Student: The target is a bacterial DUF2862 domain-containing protein, possibly just one domain of it, and the site is a patch of strands and loops.

Target sequence: MNATTKTNRRLTPGTQVVSREDGEPGRIVRVCTFRRNGIDAWSYLVDTAAGREIWEVGELFVPTQA

Starting minibinder, 85 residues: GNNKKSDKELDEIEEEFLEMMKKLGENAPEYMEDEKKKILEEFLNLIEKIRKNGGKVSDEDIEKGLEIARKQRELRRKIRKLKLQ

Co-folded model of the target and the binder:
């Protein structure tokens, strides 16, 4: 099984994620859908220890579990 | 889907962002308060514009919202760096 994961698929609320930028953990609360440049797009509302933030699809990953 | 938000959805989005900014401000030094206020003003103006447009969210509104979210993350990152010093 490939160890590298690309999370281009839409994640669901409750999924635990990690920021690619600083390693901060969070949990998806809601998927925020919209159209961007005529294309369906989304972002994530994420609960973190510092509060809720909006993270873009490319700014997070789902940590691998053994 | 259409980019349209009901009044209830807009109220929920506003409440969530205000809570995000409140938590941000709990750790921010006073000299960053102007930057926090500017971000909050941009958000509230965007929400009001959408409300006046019947809840319709234009492409421009989407880009502005993403810009605001980026500014909020960048401000939080600055605050986090100060706490590490």
């Amino acid at each position: 099984m490939n160890a590298t994961t690309k999370t281009n698929r839409r994640l669901t609320p409750g999924t635990q994620v990690v920021s690619r930028e600083d390693g901060e953990p969070g949990r998806i609360v809601r998927v925020c859908t919209f159209r961007r440049n005529g294309i369906d797009a989304w972002s994530y509302l994420v609960d973190t220890a510092a509060g809720r933030e909006i993270w873009e699809v490319g700014e997070l990953f789902v940590p691998t579990q053994a | 889907g259409n980019n349209k938000k009901s009044d209830k959805e807009l109220d929920e989005i506003e409440e969530e962002f205000l809570e995000m900014m409140k938590k941000l401000g709990e750790n921010a030094p006073e000299y960053m308060e102007d930057e926090k206020k500017k971000i909050l003003e941009e958000f509230l103006n965007l929400i009001e514009k959408i409300r006046k447009n019947g809840g319709k969210v234009s492409d421009e509104d989407i880009e502005k919202g993403l810009e605001i979210a980026r500014k909020q993350r960048e401000l939080r990152r600055k605050i986090r760096k100060l706490k590490l010093q």

How do they meet?

Tutor: All structures and binding effects here are computed; none of these binders has been made or tested. Binder helix 3 runs from target F34 and R36, past I54, to acidic E21, E24 and E53. Helix 1 meets target R30 and R52, and the N-terminal loop touches target R35.

Student: What does R76M do in helix 3?

Tutor: Predicted affinity increases greatly, making this mutant the baseline. Arginine forms salt bridges with target E24 and E53; methionine instead rests against A50, G51 and E53. Binder R80 picks up the E53 bridge, and binder Q72 hydrogen-bonds to the target's R52 backbone. An uncharged side chain may fit better among the helix's arginines.

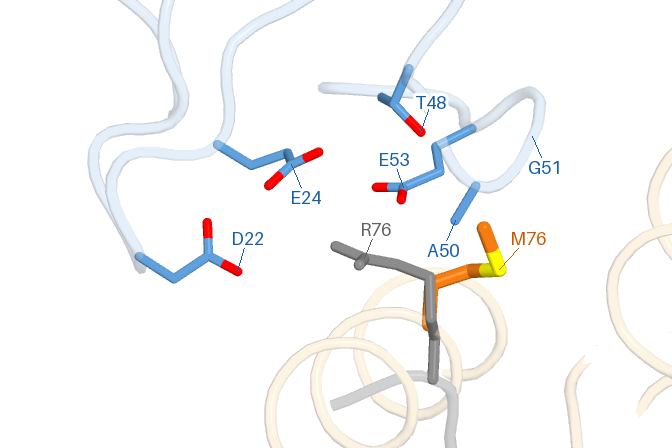
R76M is shown with the old side chain gray, the new one orange, and target residues including E24, A50 and E53 blue. The close-ups each come from a single predicted structure, whose polar contacts are dashed; the text counts only contacts that most of the models share.

Student: And N3W, D59S and R77H?

Tutor: The predicted effect is strongly negative, with no reliable pose. Binder N3's hydrogen bond to the target's R35 backbone and binder R77's bridge to target E21 are at stake, but no single mutation can be blamed.

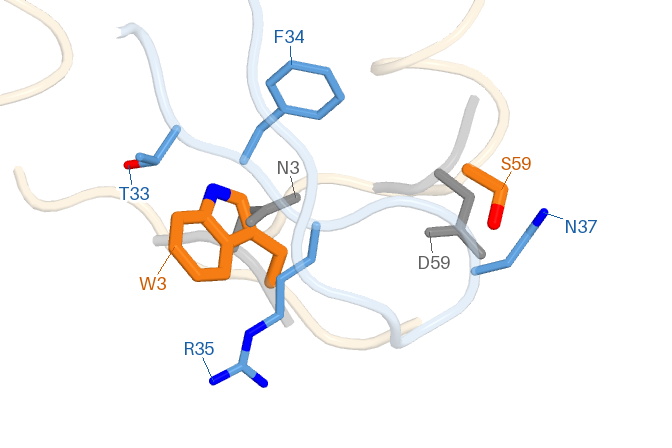
N3W and D59S appear with target F34, R35 and N37.

Student: How about R80H?

Tutor: It is predicted to be deleterious. Arginine bridges target D22, E24 and E53, whereas histidine lies against A49 and A50. Shorter and mostly uncharged, it probably serves this acidic cluster poorly.

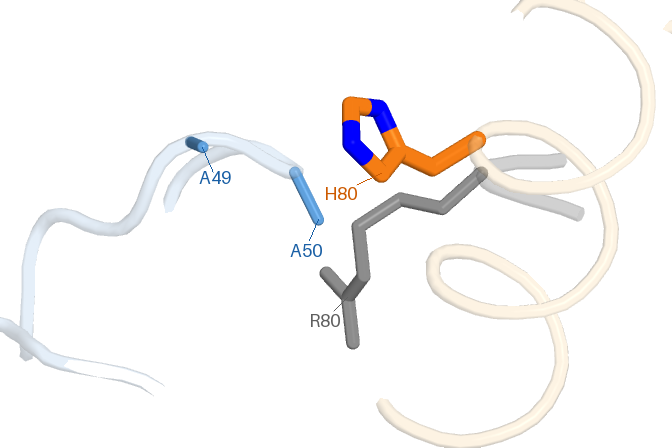
R80H appears near target A49 and A50, with the old binder overlaid on the new pose.

Student: What about K5L, K37E and M76R?

Tutor: Predicted affinity decreases sharply. Binder L5 and E37 make no lasting target contact. The restored arginine bridges target E24 and E53, while binder R80 loses E53, suggesting that the two arginines compete.

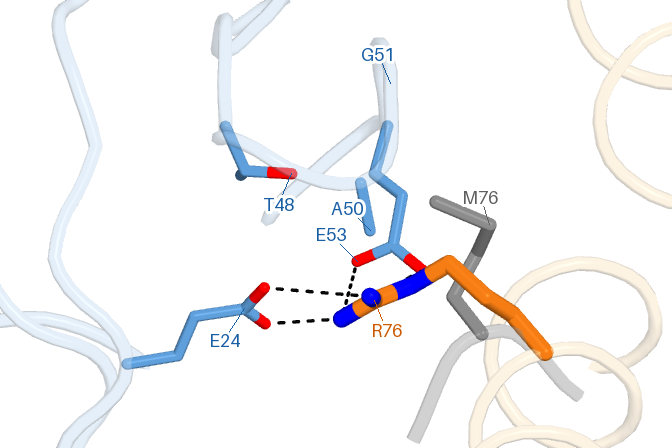
M76R appears with target E24, A50 and E53.

Student: And E16R, I62L and E63A?

Tutor: This mutant is predicted to be strongly deleterious and has no dependable pose. In the baseline, binder E16 and E63 pair with target R30 and R36, and binder I62 touches target F34 and R36. Reversing one charge and removing another plausibly hurts.

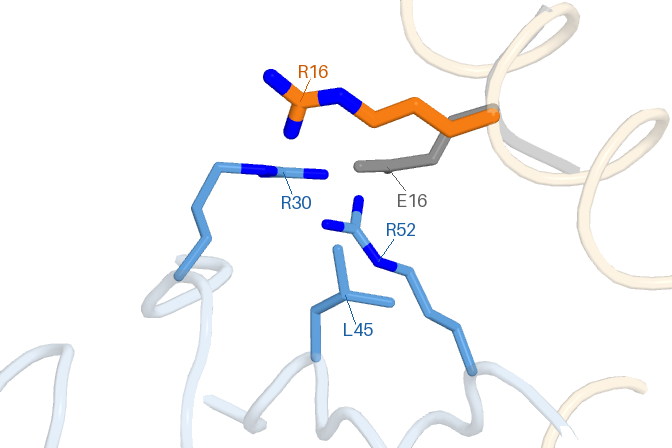
E16R is overlaid on the earlier pose near target R30, L45 and R52.

Student: What happens with L66F in helix 3?

Tutor: Predicted affinity decreases. Leucine leans on target R36; phenylalanine also reaches F34, S43, I54 and E56. However, binder R80 loses its bridges to target D22 and E53, so the ring may shift the helix.

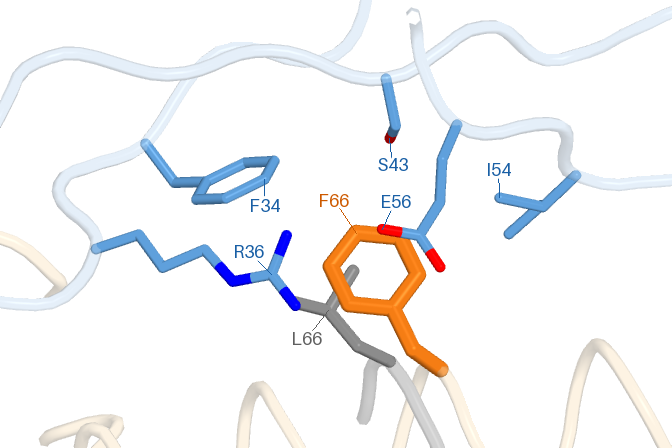
L66F appears with target F34, R36, I54 and E56.

Student: And R80K?

Tutor: The predicted effect is negative. Lysine keeps the bridges to target E24 and E53 but misses D22, and binder R73 loses its hydrogen bond to the target's I54 backbone. Arginine's broad, forked tip may matter beyond its charge.

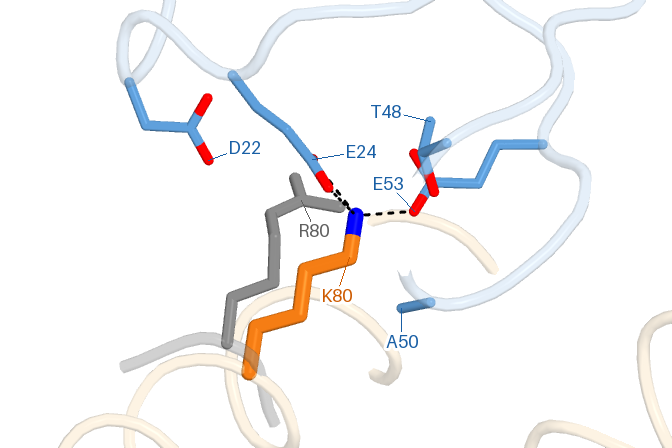
R80K appears with target D22, E24 and E53.

Student: What of G1S, R73F and R80N?

Tutor: Predicted affinity decreases greatly, and no credible complex emerges. Binder G1 has no stable contact, but R73 bridges target E21 and E59, and binder R80 holds the acidic cluster. Losing both positive charges is a possible cause.

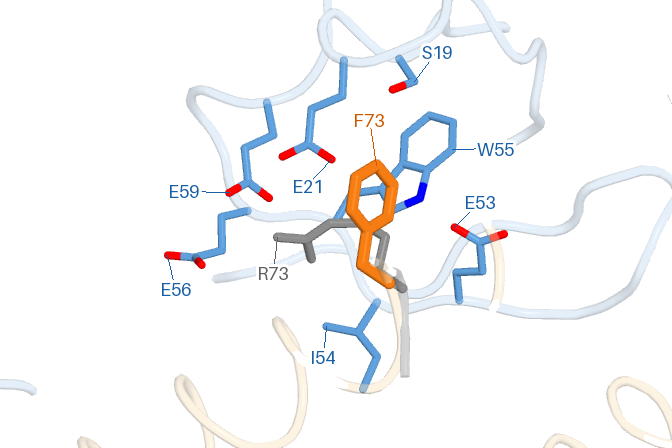
R73F is overlaid on the earlier pose near target E21, W55 and E59.

Student: How do E16I, Q72H and M76N fare?

Tutor: They are predicted to be beneficial, and all join the baseline. In helix 1, isoleucine gives up the bridge to target R30 but still touches hydrophobic L45. Histidine trades the bond to the target's R52 backbone for packing against E53. Asparagine replaces methionine's packing with hydrogen bonds to target E53 and the A50 backbone, again without adding charge. The credit cannot be divided among them.

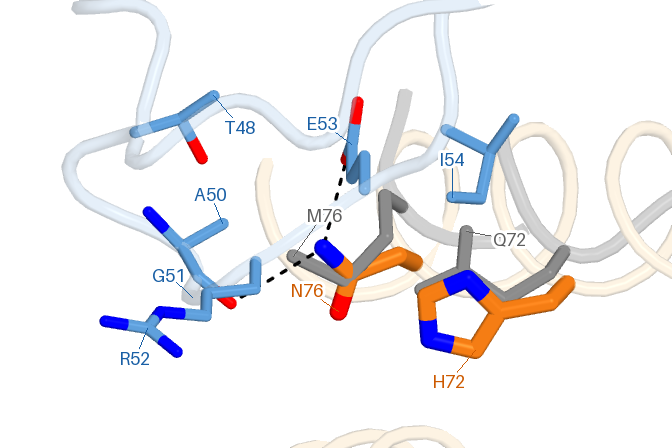
M76N and Q72H appear with target A50, R52 and E53.

Student: And G1F, M20W and R77K?

Tutor: The predicted effect is strongly negative, leaving the pose uncertain. Binder G1 only grazes the target, but binder M20 lies against target R52 and E53, and binder R77 bridges target D22. Tryptophan may be too bulky, though its effect isn't isolated.

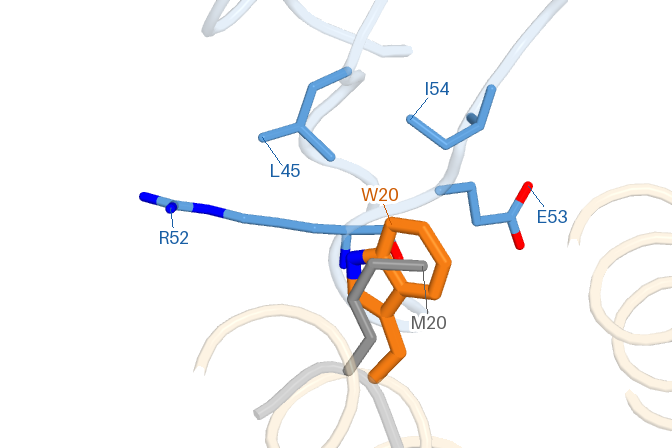
M20W appears with target L45, R52 and E53.

Student: What about L66K with R80V?

Tutor: The pair is predicted to be strongly deleterious. Lysine puts a positive charge beside target R36, where leucine packs, and valine touches target A50 instead of bridging E24. Repulsion and the lost bridge probably both contribute.

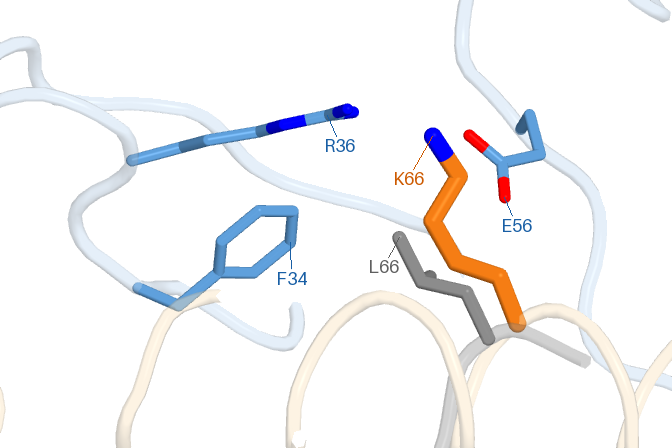
L66K appears with target F34, R36 and E56.

Student: And N76F with R77A?

Tutor: Predicted affinity decreases steeply. Phenylalanine covers target A50, G51 and E53 but cannot make asparagine's hydrogen bonds, while alanine drops the bridge to target D22. Since nonpolar methionine is tolerated at 76, ring size or the missing arginine may be responsible.

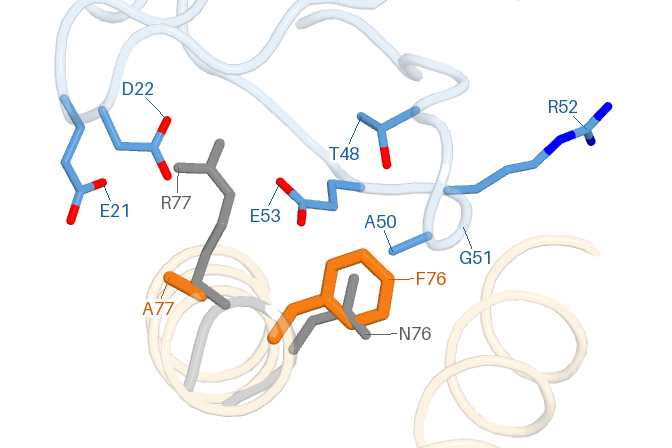
N76F and R77A appear with target D22, A50 and E53.

Student: What does L66F do on this baseline?

Tutor: Its predicted effect is again negative. The ring adds target F34, S43 and E56 to leucine's contact with R36. Those contacts don't explain the decline, but they show that touching more need not help.

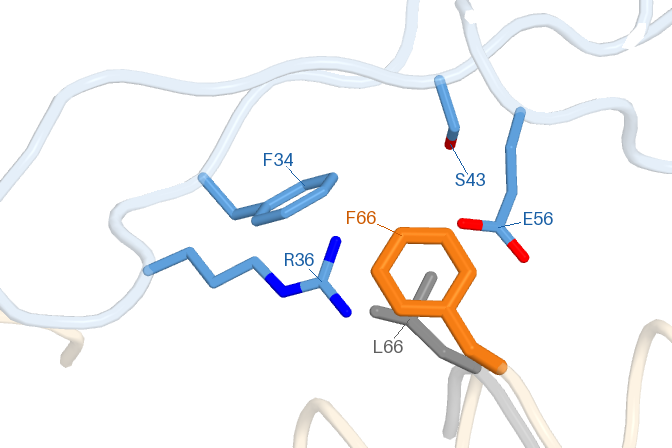
L66F appears with target F34, R36, S43 and E56.

Student: And R70K in helix 3?

Tutor: It is predicted to be neutral, so the baseline keeps arginine. Neither side chain engages the target consistently here, and the charge is unchanged.

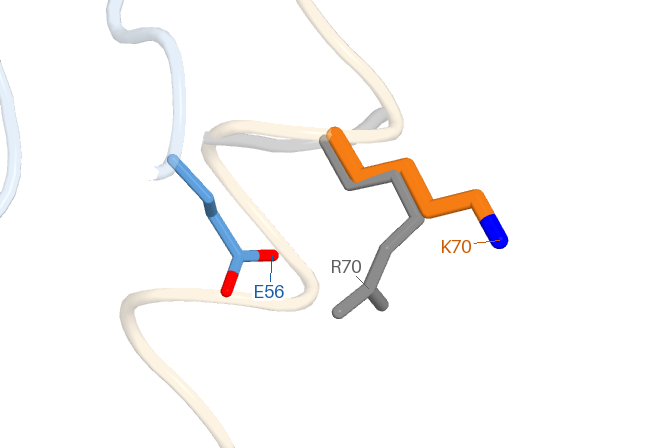
R70K appears with target E56.

Student: What about K4L with R73S?

Tutor: The predicted effect is positive, and both enter the baseline. Loop position 4 has no stable contact either way. Serine only brushes target E53 and I54, giving up arginine's bridge to E59. Binder R80 regains target E53, and binder N27 bonds to the target's A50 backbone, although binder N76 and R77 lose their respective polar links to target E53 and D22. A smaller residue may let the binder settle differently, but K4L could contribute.

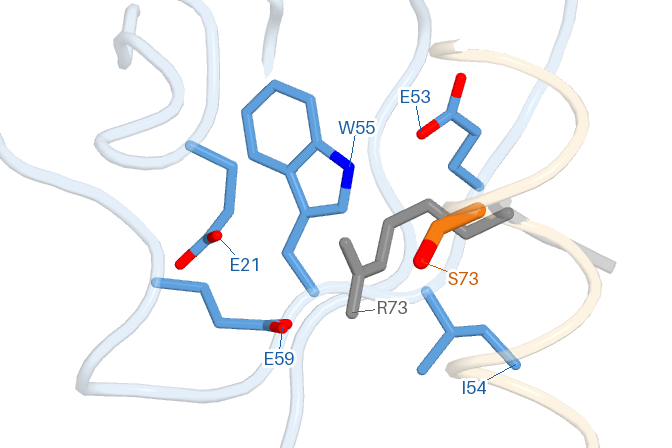
R73S appears with target E53, I54 and E59.

Student: And N76R, R77Y and R80K?

Tutor: Together they are predicted to be strongly deleterious, with no trustworthy pose. The original residues face target E21, D22, E24 and E53. Arginine at 76 and lysine at 80 are both disfavored in earlier comparisons; tyrosine's share is unknown.

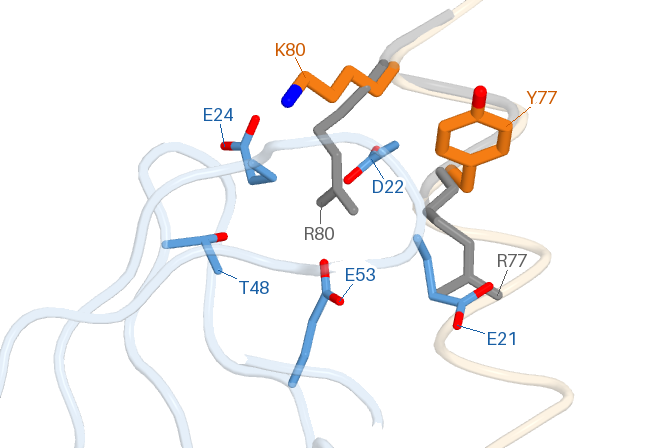
R80K and R77Y are overlaid on the earlier pose near target E21, D22, E24 and E53.

Student: How about L66Y, S73K and R80H?

Tutor: Predicted affinity decreases greatly. Tyrosine reaches beyond target R36 to F34 and E56, and lysine bridges target E21 and E59. Histidine, however, abandons the acidic cluster for target A49 and A50. That loss and another ring at 66 probably outweigh any gain.

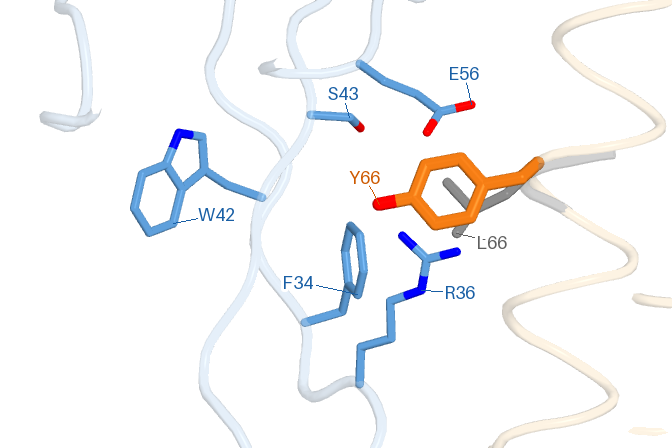
L66Y appears with target F34, R36 and E56.

Student: And N27I, E63Q and R70K?

Tutor: The predicted effect is strongly negative. Isoleucine loses the hydrogen bond to the target's A50 backbone, and glutamine loses the bridge to target R36. In this baseline, binder R70 bridges target E56 despite lying near R36; lysine doesn't. These polar losses may add up.

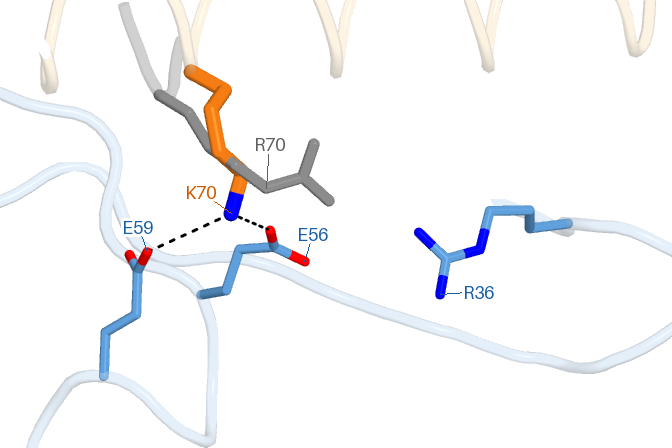
R70K appears with target R36, E56 and E59.

Student: What about D59P with R70K?

Tutor: This mutant is predicted to be strongly deleterious and cannot be placed reliably. Binder D59 only skims target N37, but proline could distort helix 3, and lysine may forfeit the bridge to target E56.

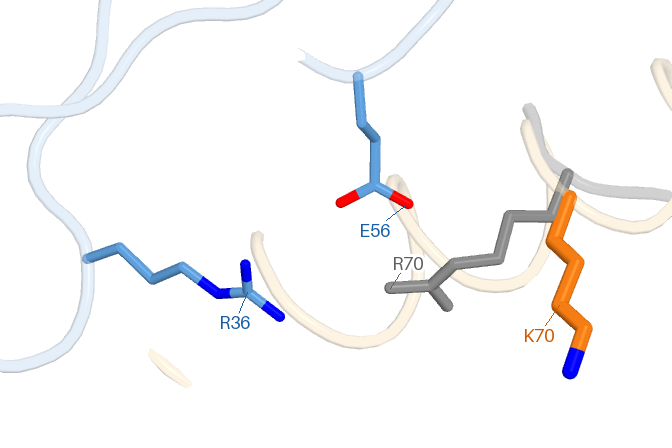
R70K is overlaid on the earlier pose near target R36 and E56.

Student: Which design comes out best?

Tutor: The one carrying K4L, E16I, Q72H, R73S and R76N. Its predicted affinity is far above that of the start, and its interface is modelled with confidence.

Final sequence: GNNLKSDKELDEIEEIFLEMMKKLGENAPEYMEDEKKKILEEFLNLIEKIRKNGGKVSDEDIEKGLEIARKHSELNRKIRKLKLQ

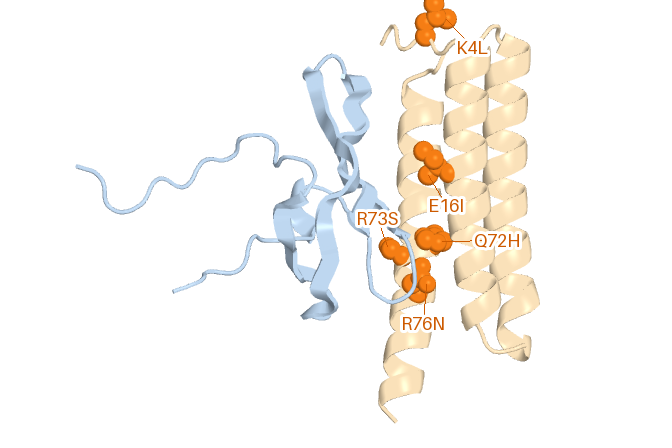
The final complex shows the target in pale blue, the binder in pale orange, and side chains changed from the start as orange spheres.

Student: So what does this target want from a binder?

Tutor: The predictions favor arginine at binder position 80, facing target D22, E24 and E53, and an uncharged residue such as methionine or asparagine at binder position 76. At 66, they favor leucine against target R36.

Evidence from combined mutations is less certain. It supports binder I16 and M20 for packing, H72 beside target E53, and a small serine at 73. It also supports keeping binder R77 near target E21 and D22, binder E63 paired with target R36, and binder N3 and N27 bonded to the target's backbone.

The predictions disfavor rings or positive charge at 66, arginine at 76, replacing R80 even with lysine, and possibly proline in helix 3.